The target was a response regulator receiver domain-containing protein from Burkholderiales.

Target sequence: MAGPVVAIVDDDASLREAIGSLLASFDIGSQKFCDAHALLASPMLADFSCFLSDVVMPGFNGFALAERLRALGHVQPMIFMTAHQGAHYAARAQALGACCLLTKPFTTDALMACMAQALEAGGSPQPTRP

Starting antibody Fv, numbered sequentially along each chain: VH: EVQLVQSGAEVKKPGESLKISCKGSGYTSIDYYMHWVRQAPGQRLEWMGSIEEFSSETAYNQKFKDRFVFSLDTSVSTAYLQISSLKAEDTAVYYCARTLSVAEVYWGQGTTVTVSS VL: DIQMTQSPSSVSASVGDRVTITCSASQGINEHLNWYQQKPGKAPKLLIYHISSLQSGVPSRFSGSGSGTDFTLTISSLQPEDFATYYCQYYAARPMTFGGGTKLEIK

In silico complex, binder last:
């Protein structure tokens, strides 16, 4: 079995592919999902090491996705991404126990710092700044 | 079970104001959107905009940027649509809809508004 | 902005008939397409989400298909309770965009 596998949820295909390629360069696997519905339909939900999700998405926002995953018994670390900079987003991400909230556009260093923290924590949400 | 119950029908004259309520029950999360949708007699369903429950931030369809105000009172799980300076063309049924997921959408029963001079 | 065009605008059919309703988007919409049923005086009812997934409690005579810009709702054998107006709906992160509707009437 290879190393950790991250679920990437974002409706921007270019961003999904870029993140996947970046993670692969650090020996981190990924599966990509265009929206929350696609992720929730995956038979591999329990097998992901971390969820990396956009907040604002078609049909089902990332905060609601996190609540749904928890209700289904999935407690893996969450990292959120957003183009919004409102204090409400940061506060809500922290209340949901996310490891980070990354503001788009974010640097490779910011993403990888969040990812390292999430994968080392192993399901203990600890929101930090990138 | 999620339920949305809207306030009753309104008969108004041009120039007046009104406020429609949409009271929700059967859920505890605040991470969803409450939408307002208008349907004039014989016309299609028309999205007016939404309000984000956790932040109260609104997004309006450009057609409805004036005279229409969405608000929330999360303490009583109630969303509001306020319409000012009513016009005859505001005659419609107004629905609230709460989206939980692409498959989990709940609609209020509708509020009929009649504006006649 | 995405525009949704439905056809036909109305159709007259008999119980037992097979009916097909189409919906075209002005550009590709991935899998973000729903179908609603609305009866007079009632709120819309979700029938099919994500192009082809039946909502709980919806009879199997309803089906959806399509991809890209062209989508189809099919009712394989009409029942009396199916006479209604049908809407396709594109959904985005916040906007909901409805088609013009197709009124299905008794012949």
């Amino acid at each position: 079995m290879a190393g950790p596998v991250v679920a990437i949820v974002d409706d921007d295909a270019s961003l999904r592919e870029a993140i996947g390629s970046l993670l692969a360069s650090f020996d981190i696997g990924s599966q990509k999902f265009c929206d929350a519905h696609a992720l929730l339909a995956s038979p591999m939900l329990a097998d992901f090491s971390c969820f990396l999700s956009d907040v604002v998405m078609p049909g089902f926002n990332g905060f609601a996705l996190a609540e749904r995953l928890r209700a289904l018994g999935h407690v893996q670390p969450m990292i959120f991404m957003t183009a919004h900079q409102g204090a409400h987003y940061a506060a809500r991400a922290q209340a949901l126990g996310a490891c980070c909230l990354l503001t788009k556009p974010f640097t490779t260093d910011a993403l990888m710092a969040c990812m390292a923290q999430a994968l080392e924590a192993g399901g203990s949400p600890q929101p930090t700044r990138p | 079970e999620v339920q949305l119950v809207q306030s009753g029908a309104e008969v108004k004259k041009p120039g007046e104001s009104l406020k429609i309520s949409c009271k929700g029950s059967g859920y505890t999360s605040i991470d969803y959107y409450m939408h307002w949708v208008r349907q004039a007699p014989g016309q299609r369903l028309e999205w007016m905009g939404s309000i984000e429950e956790f932040s109260s931030e609104t997004a309006y369809n450009q057609k409805f940027k004036d005279r229409f105000v969405f608000s929330l009172d999360t303490s009583v799980s109630t969303a509001y649509l306020q319409i000012s300076s009513l016009k005859a063309e505001d005659t419609a049924v107004y629905y609230c809809a709460r989206t939980l997921s692409v498959a989990e959408v709940y609609w209020g029963q509708g509020t009929t508004v009649t504006v006649s001079s | 902005d995405i525009q949704m065009t439905q056809s036909p605008s109305s159709v007259s059919a008999s119980v037992g008939d097979r009916v097909t309703i189409t919906c075209s988007a002005s550009q590709g919409i991935n899998e973000h397409l729903n179908w609603y049923q609305q009866k007079p005086g009632k709120a819309p009812k979700l029938l099919i989400y994500h192009i082809s997934s039946l909502q709980s409690g919806v009879p199997s005579r309803f089906s959806g298909s399509g991809s890209g810009t062209d989508f189809t709702l099919t009712i394989s054998s009409l029942q009396p309770e199916d006479f209604a107006t049908y809407y396709c709906q594109y959904y985005a992160a916040r906007p909901m965009t409805f088609g013009g509707g197709t009124k299905l009437e008794i012949k």

All structures and outcomes here were computed predictions, and none was tested by experiment.

The complex between the target and the heavy-chain Leu100Phe + light-chain Tyr91Leu variant was predicted to be tighter than the starting one. In CDR-H3, Phe100 only grazed the target, as leucine had. In CDR-L3, Leu91 kept the tyrosine's packing against target Pro58 but gave up Gly59. Heavy-chain Val102 gained contact with target Asp35 and Pro58, and light-chain Glu31 with target Cys34, so the loops may have settled closer. Neither substitution could be credited alone, and the variant became the incumbent.

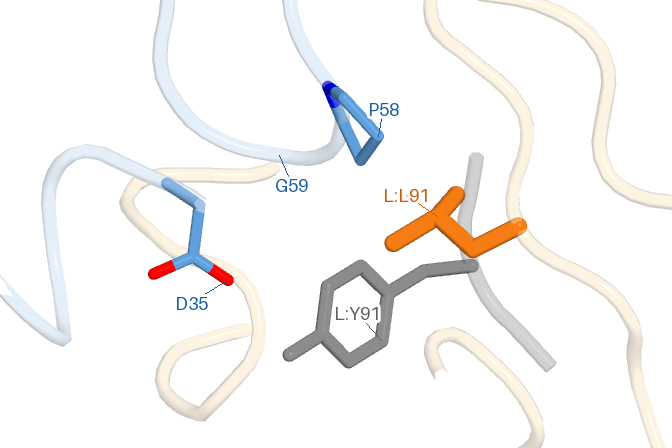
Light-chain Tyr91Leu is shown with the old side chain in gray, the new one in orange, and target Asp35, Pro58 and Gly59 in blue. Here and below, any dashes link polar atoms that lie close in one sampled model; only those that persist from model to model count as bonds in the text.

Heavy-chain Asp31Ile + Phe100Trp probably left the antibody binding far less tightly, according to the prediction. Asp31 in CDR-H1 had made a salt bridge to target Arg92 and a backbone hydrogen bond with Asn61. Isoleucine could not supply that charge, and tryptophan may have been too bulky, but the variant could not be placed reliably enough to tell. It was dropped.

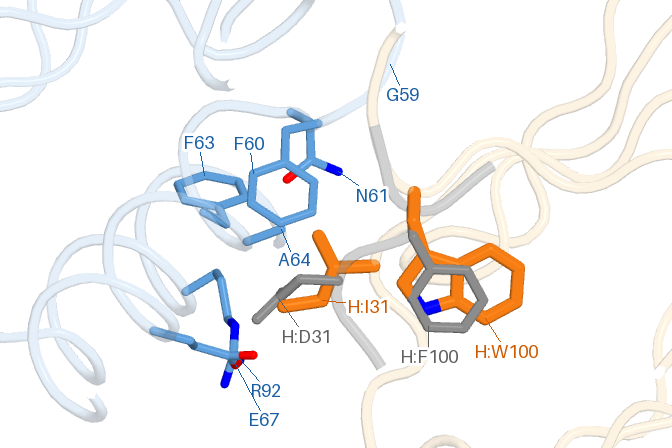
Heavy-chain Asp31Ile + Phe100Trp is shown with target residues including Phe60, Asn61, Glu67 and Arg92.

After heavy-chain Glu52Ser, the antibody was expected to bind more loosely. Glu52 in CDR-H2 had packed against target Tyr89 and hydrogen-bonded to it, whereas serine, presumably too short to reach, made no lasting contact. The incumbent stood.

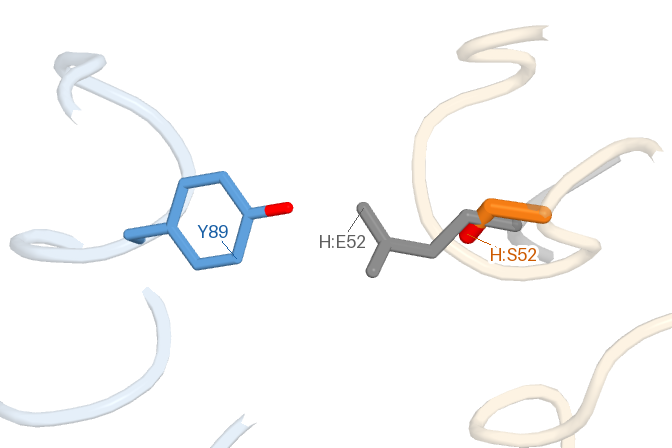
Heavy-chain Glu52Ser is shown beside target Tyr89.

The heavy-chain Ser55Asp + light-chain Asn30Asp + light-chain Pro95Ser variant formed a tighter modelled complex than the incumbent, and replaced it. Asp55 in CDR-H2 kept the serine's packing against target His88 and added a hydrogen bond, a natural pairing of carboxylate and imidazole. Light-chain position 30 still only brushed target Asp11, and position 95 stayed out of contact. Hydrogen bonds also appeared from heavy-chain Glu52 to target Asn61 and from light-chain Arg94 to target Tyr89. This polar network plausibly helped, though no substitution was isolated.

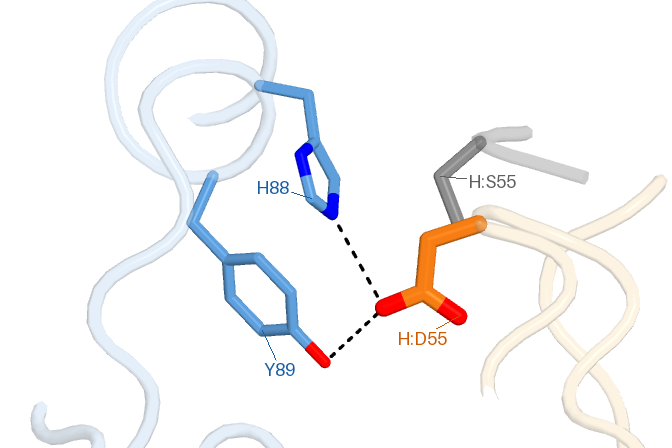
Heavy-chain Ser55Asp is shown with target His88 and Tyr89.

Light-chain His32Lys + His50Tyr left the predicted binding far weaker and was discarded. These histidines, in CDR-L1 and CDR-L2, had each hydrogen-bonded to target Asp35 and lain against Cys34. No trustworthy arrangement emerged for the variant. Although lysine might seem a good partner for aspartate, this patch may have needed the geometry of compact imidazole rings.

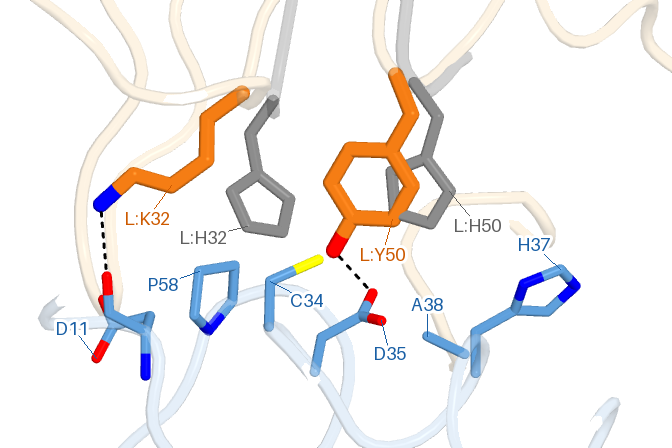
Light-chain His32Lys + His50Tyr is shown with target residues including Cys34, Asp35, His37 and Pro58.

After heavy-chain Val102Ile + light-chain Ala93Ile, the antibody was predicted to bind more loosely. Ile102 kept target His37 but lost Asp35 and Pro58, while Ile93 added Pro58 to the alanine's contacts with Val56 and Met57. Losses elsewhere included the salt bridge from light-chain Glu31 to target Arg16. The extra bulk may have wedged apart a close fit, and neither substitution was kept.

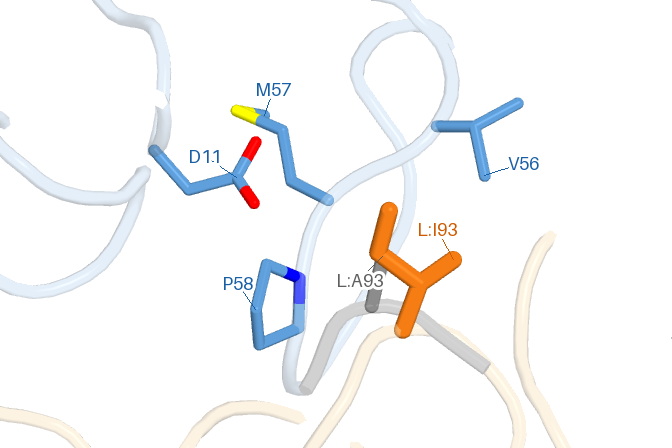
Light-chain Ala93Ile is shown with target Asp11, Val56, Met57 and Pro58.

The complex with the light-chain Arg94Leu variant was computed to be tighter than the incumbent's. Arg94 in CDR-L3 had packed against target Val56 and hydrogen-bonded to His84 and Tyr89, yet leucine held no steady contact. Meanwhile, heavy-chain Asp31 engaged target Asn61 more fully, while heavy-chain Ser29 lost its hydrogen bond to target Glu67 and heavy-chain Tyr33 its packing against Asn61. The contacts did not clearly explain the gain, though burying the arginine may have cost more than its bonds repaid. Leu94 was carried forward.

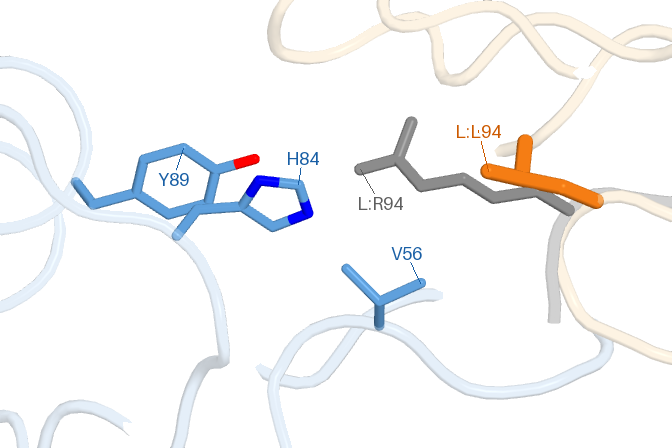
Light-chain Arg94Leu is shown with target Val56, His84 and Tyr89.

Heavy-chain Phe100Arg probably left the antibody binding far less tightly, as modelled. Phe100 had been hydrogen-bonding through its backbone to target Arg68. Arginine lost that bond and set its own positive charge near Arg68, making repulsion the likely cause. Phenylalanine stayed.

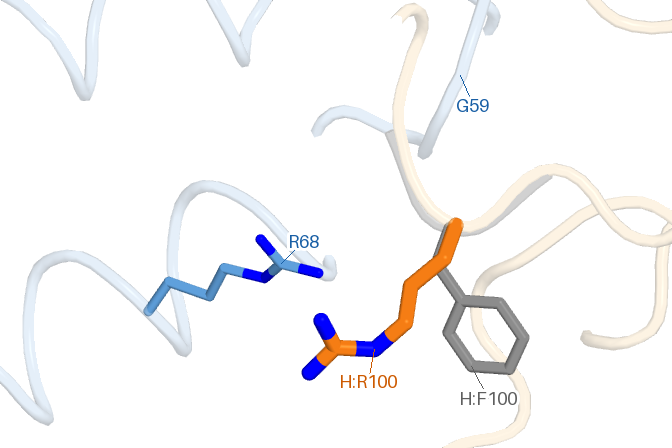
Heavy-chain Phe100Arg is shown with target Gly59 and Arg68.

After heavy-chain Tyr32Phe + heavy-chain Phe54Ser + light-chain Asp30Phe, binding was expected to be far looser. Lacking the hydroxyl, Phe32 lost the hydrogen bond to target Arg68, and it kept Phe60 but not Ala64. Phe54 had nestled among target Phe63, His88, Tyr89 and Arg92, whereas serine merely skimmed Asn61 and Arg92. Heavy-chain Asp31 also let go of target Asn61. New packing of light-chain Phe30 against target Asp12 and Ala13 apparently could not compensate, and the incumbent remained.

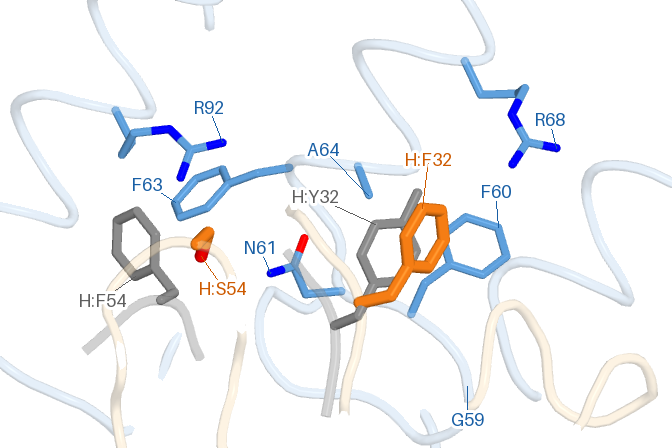
Heavy-chain Tyr32Phe + Phe54Ser is shown with target residues including Phe60, Phe63, Arg68 and Arg92.

The light-chain Tyr49Asp variant gave a weaker predicted complex than the incumbent and was set aside. This framework position hardly reached target His37 with either side chain. However, light-chain His50 shifted its packing from target Cys34 to His37, and light-chain Glu31 and Leu91 lost target Cys34 and Pro58, respectively. The tyrosine ring may therefore have braced the neighbouring loops.

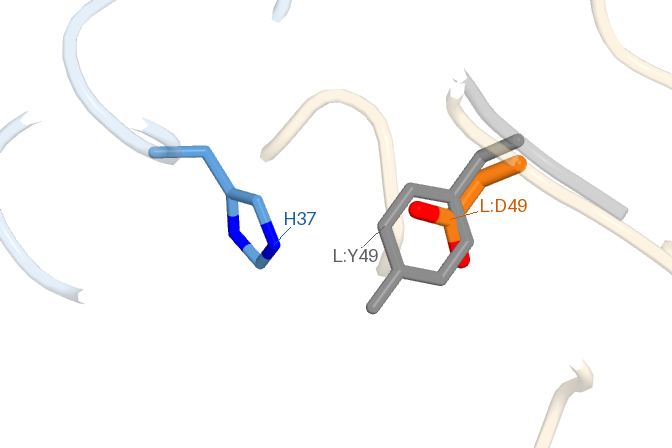
Light-chain Tyr49Asp is shown beside target His37.

Heavy-chain Phe54Asn + heavy-chain Asp55Glu + light-chain Asp30Glu left the computed binding weaker. Of the phenylalanine's partners, Asn54 retained only target Tyr89. Glu55 exchanged the aspartate's hydrogen bond, by then to Tyr89, for bonds to the backbone of target His88 and Tyr89. Glu30 reached target Ala13 and formed a salt bridge with Arg16. Losing the aromatic packing plausibly outweighed these polar gains, and the variant was not kept.

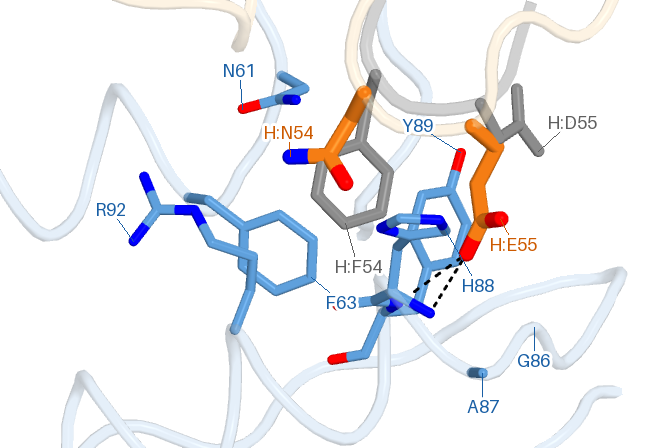
Heavy-chain Phe54Asn + Asp55Glu is shown with target residues including Phe63, His88, Tyr89 and Arg92.

After heavy-chain Phe100Trp + Ala103Phe, the antibody was predicted to bind far more loosely. In the incumbent, which stood, the Phe100 backbone bonded to target Arg68 and Ala103 just grazed target His37. The variant had no dependable binding geometry. Crowding of CDR-H3 was a reasonable guess, and Trp100 had now featured in two large losses, though never alone.

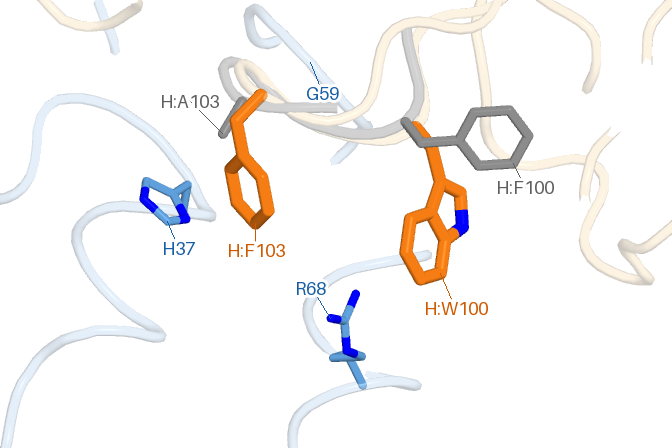
Heavy-chain Phe100Trp + Ala103Phe is shown with target His37, Gly59 and Arg68.

The complex with the heavy-chain Ser29Gly + Glu52Ser variant was modelled as tighter, making this the new incumbent. Position 29 in CDR-H1 had no persistent contact before or after. Ser52 again gave up the hydrogen bond to target Tyr89, and heavy-chain Tyr33 lost target Val56, so the contacts did not account for the gain. Since Glu52Ser alone had been unfavorable earlier, either glycine eased the CDR-H1 backbone enough to compensate, or intervening changes, such as heavy-chain Asp55 bonding to target Tyr89, may have made Glu52 dispensable.

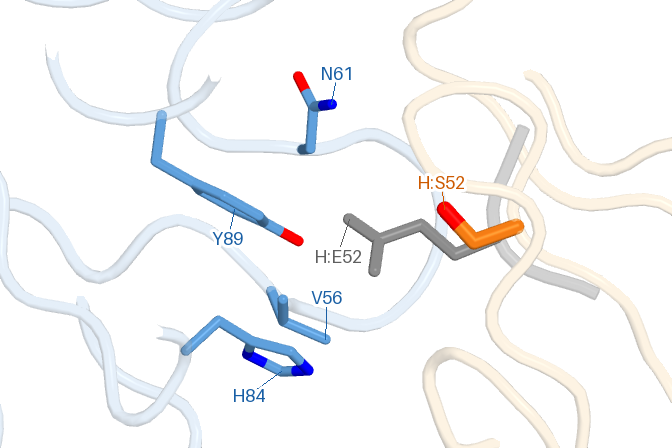
Heavy-chain Glu52Ser is shown with target Val56, Asn61, His84 and Tyr89.

Heavy-chain Tyr32His + light-chain Ala92Val probably loosened binding, by the prediction. The histidine still lay against target Phe60 but lacked the tyrosine's hydrogen bond to Arg68. Val92 packed against target Pro58, which alanine had only brushed. Light-chain Asp30 and His32 found the backbone of target Ala13 and Asp11, respectively, but that histidine lost its Cys34 packing and Asp35 hydrogen bond. The exchange seemed a poor one, and the incumbent stayed.

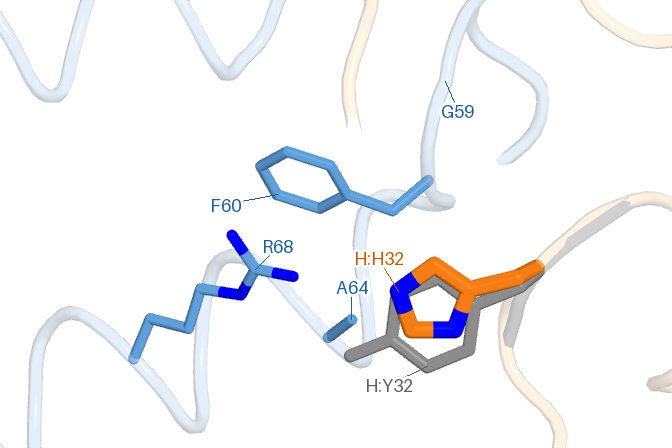
Heavy-chain Tyr32His is shown with target Gly59, Phe60, Ala64 and Arg68.

After heavy-chain Glu57Gly + Ser101Gly, the antibody was expected to bind more loosely. Gly57 in CDR-H2 lost the glutamate's hydrogen bond and packing with target His84, and Gly101 only skimmed Gly59 and Phe60, where serine had rested against Phe60. Light-chain Tyr49 gained target His37, but the missing side chains, and perhaps floppier loops, seemed to matter more. Neither glycine was kept.

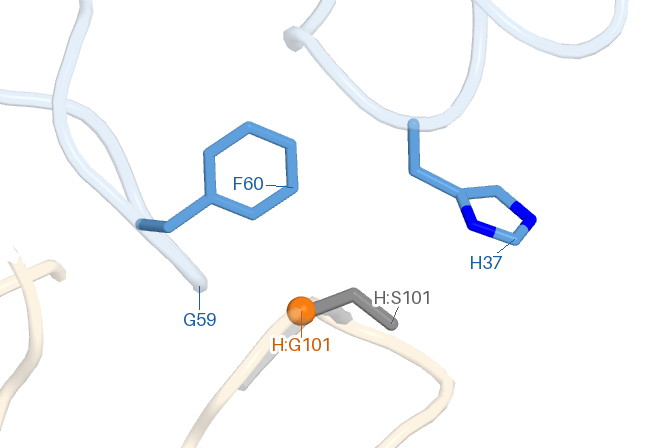
Heavy-chain Ser101Gly is shown with target His37, Gly59 and Phe60.

The best design overall carried heavy-chain Ser29Gly + Glu52Ser + Ser55Asp + Leu100Phe and light-chain Asn30Asp + Tyr91Leu + Arg94Leu + Pro95Ser, and was predicted to bind far more tightly than the start.

Final sequence: VH: EVQLVQSGAEVKKPGESLKISCKGSGYTGIDYYMHWVRQAPGQRLEWMGSISEFDSETAYNQKFKDRFVFSLDTSVSTAYLQISSLKAEDTAVYYCARTFSVAEVYWGQGTTVTVSS VL: DIQMTQSPSSVSASVGDRVTITCSASQGIDEHLNWYQQKPGKAPKLLIYHISSLQSGVPSRFSGSGSGTDFTLTISSLQPEDFATYYCQYLAALSMTFGGGTKLEIK

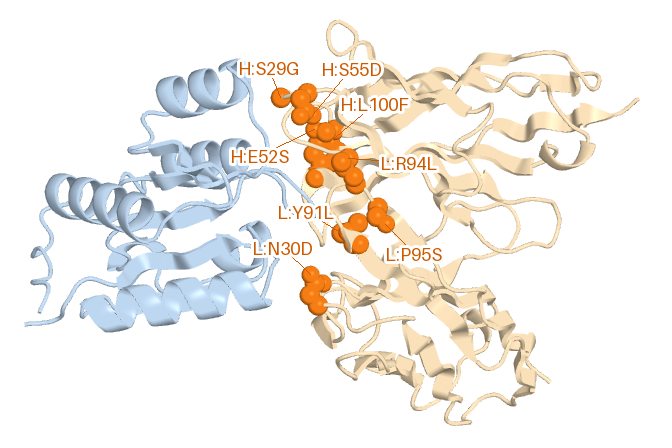
The whole final complex is shown with the target in pale blue, the antibody in pale orange, and side chains that differ from the start as orange spheres.

In the heavy chain, the predictions favored an aromatic ring at 54 against target Phe63, His88, Tyr89 and Arg92, and a tyrosine at 32 spanning target Phe60 and Arg68. They also favored carboxylates at 31, 55 and 57, facing target Asn61 and Arg92, His88 and Tyr89, and His84, respectively. CDR-H3 did best with Phe100 followed by the compact Ser101, Val102 and Ala103. In the light chain, they favored histidines at 32 and 50 around target Asp35, Glu31 opposite target Arg16, Leu91 and Ala93 along target Val56 to Pro58, a supporting Tyr49, and leucine over arginine at 94.

Many of these preferences rested on combined substitutions or on contacts alone. With that caution, the predictions argued against positive charge near target Arg68, further bulk in CDR-H3 or at light-chain 92 and 93, and replacing the rings at heavy-chain 54 or light-chain 49 with small polar side chains.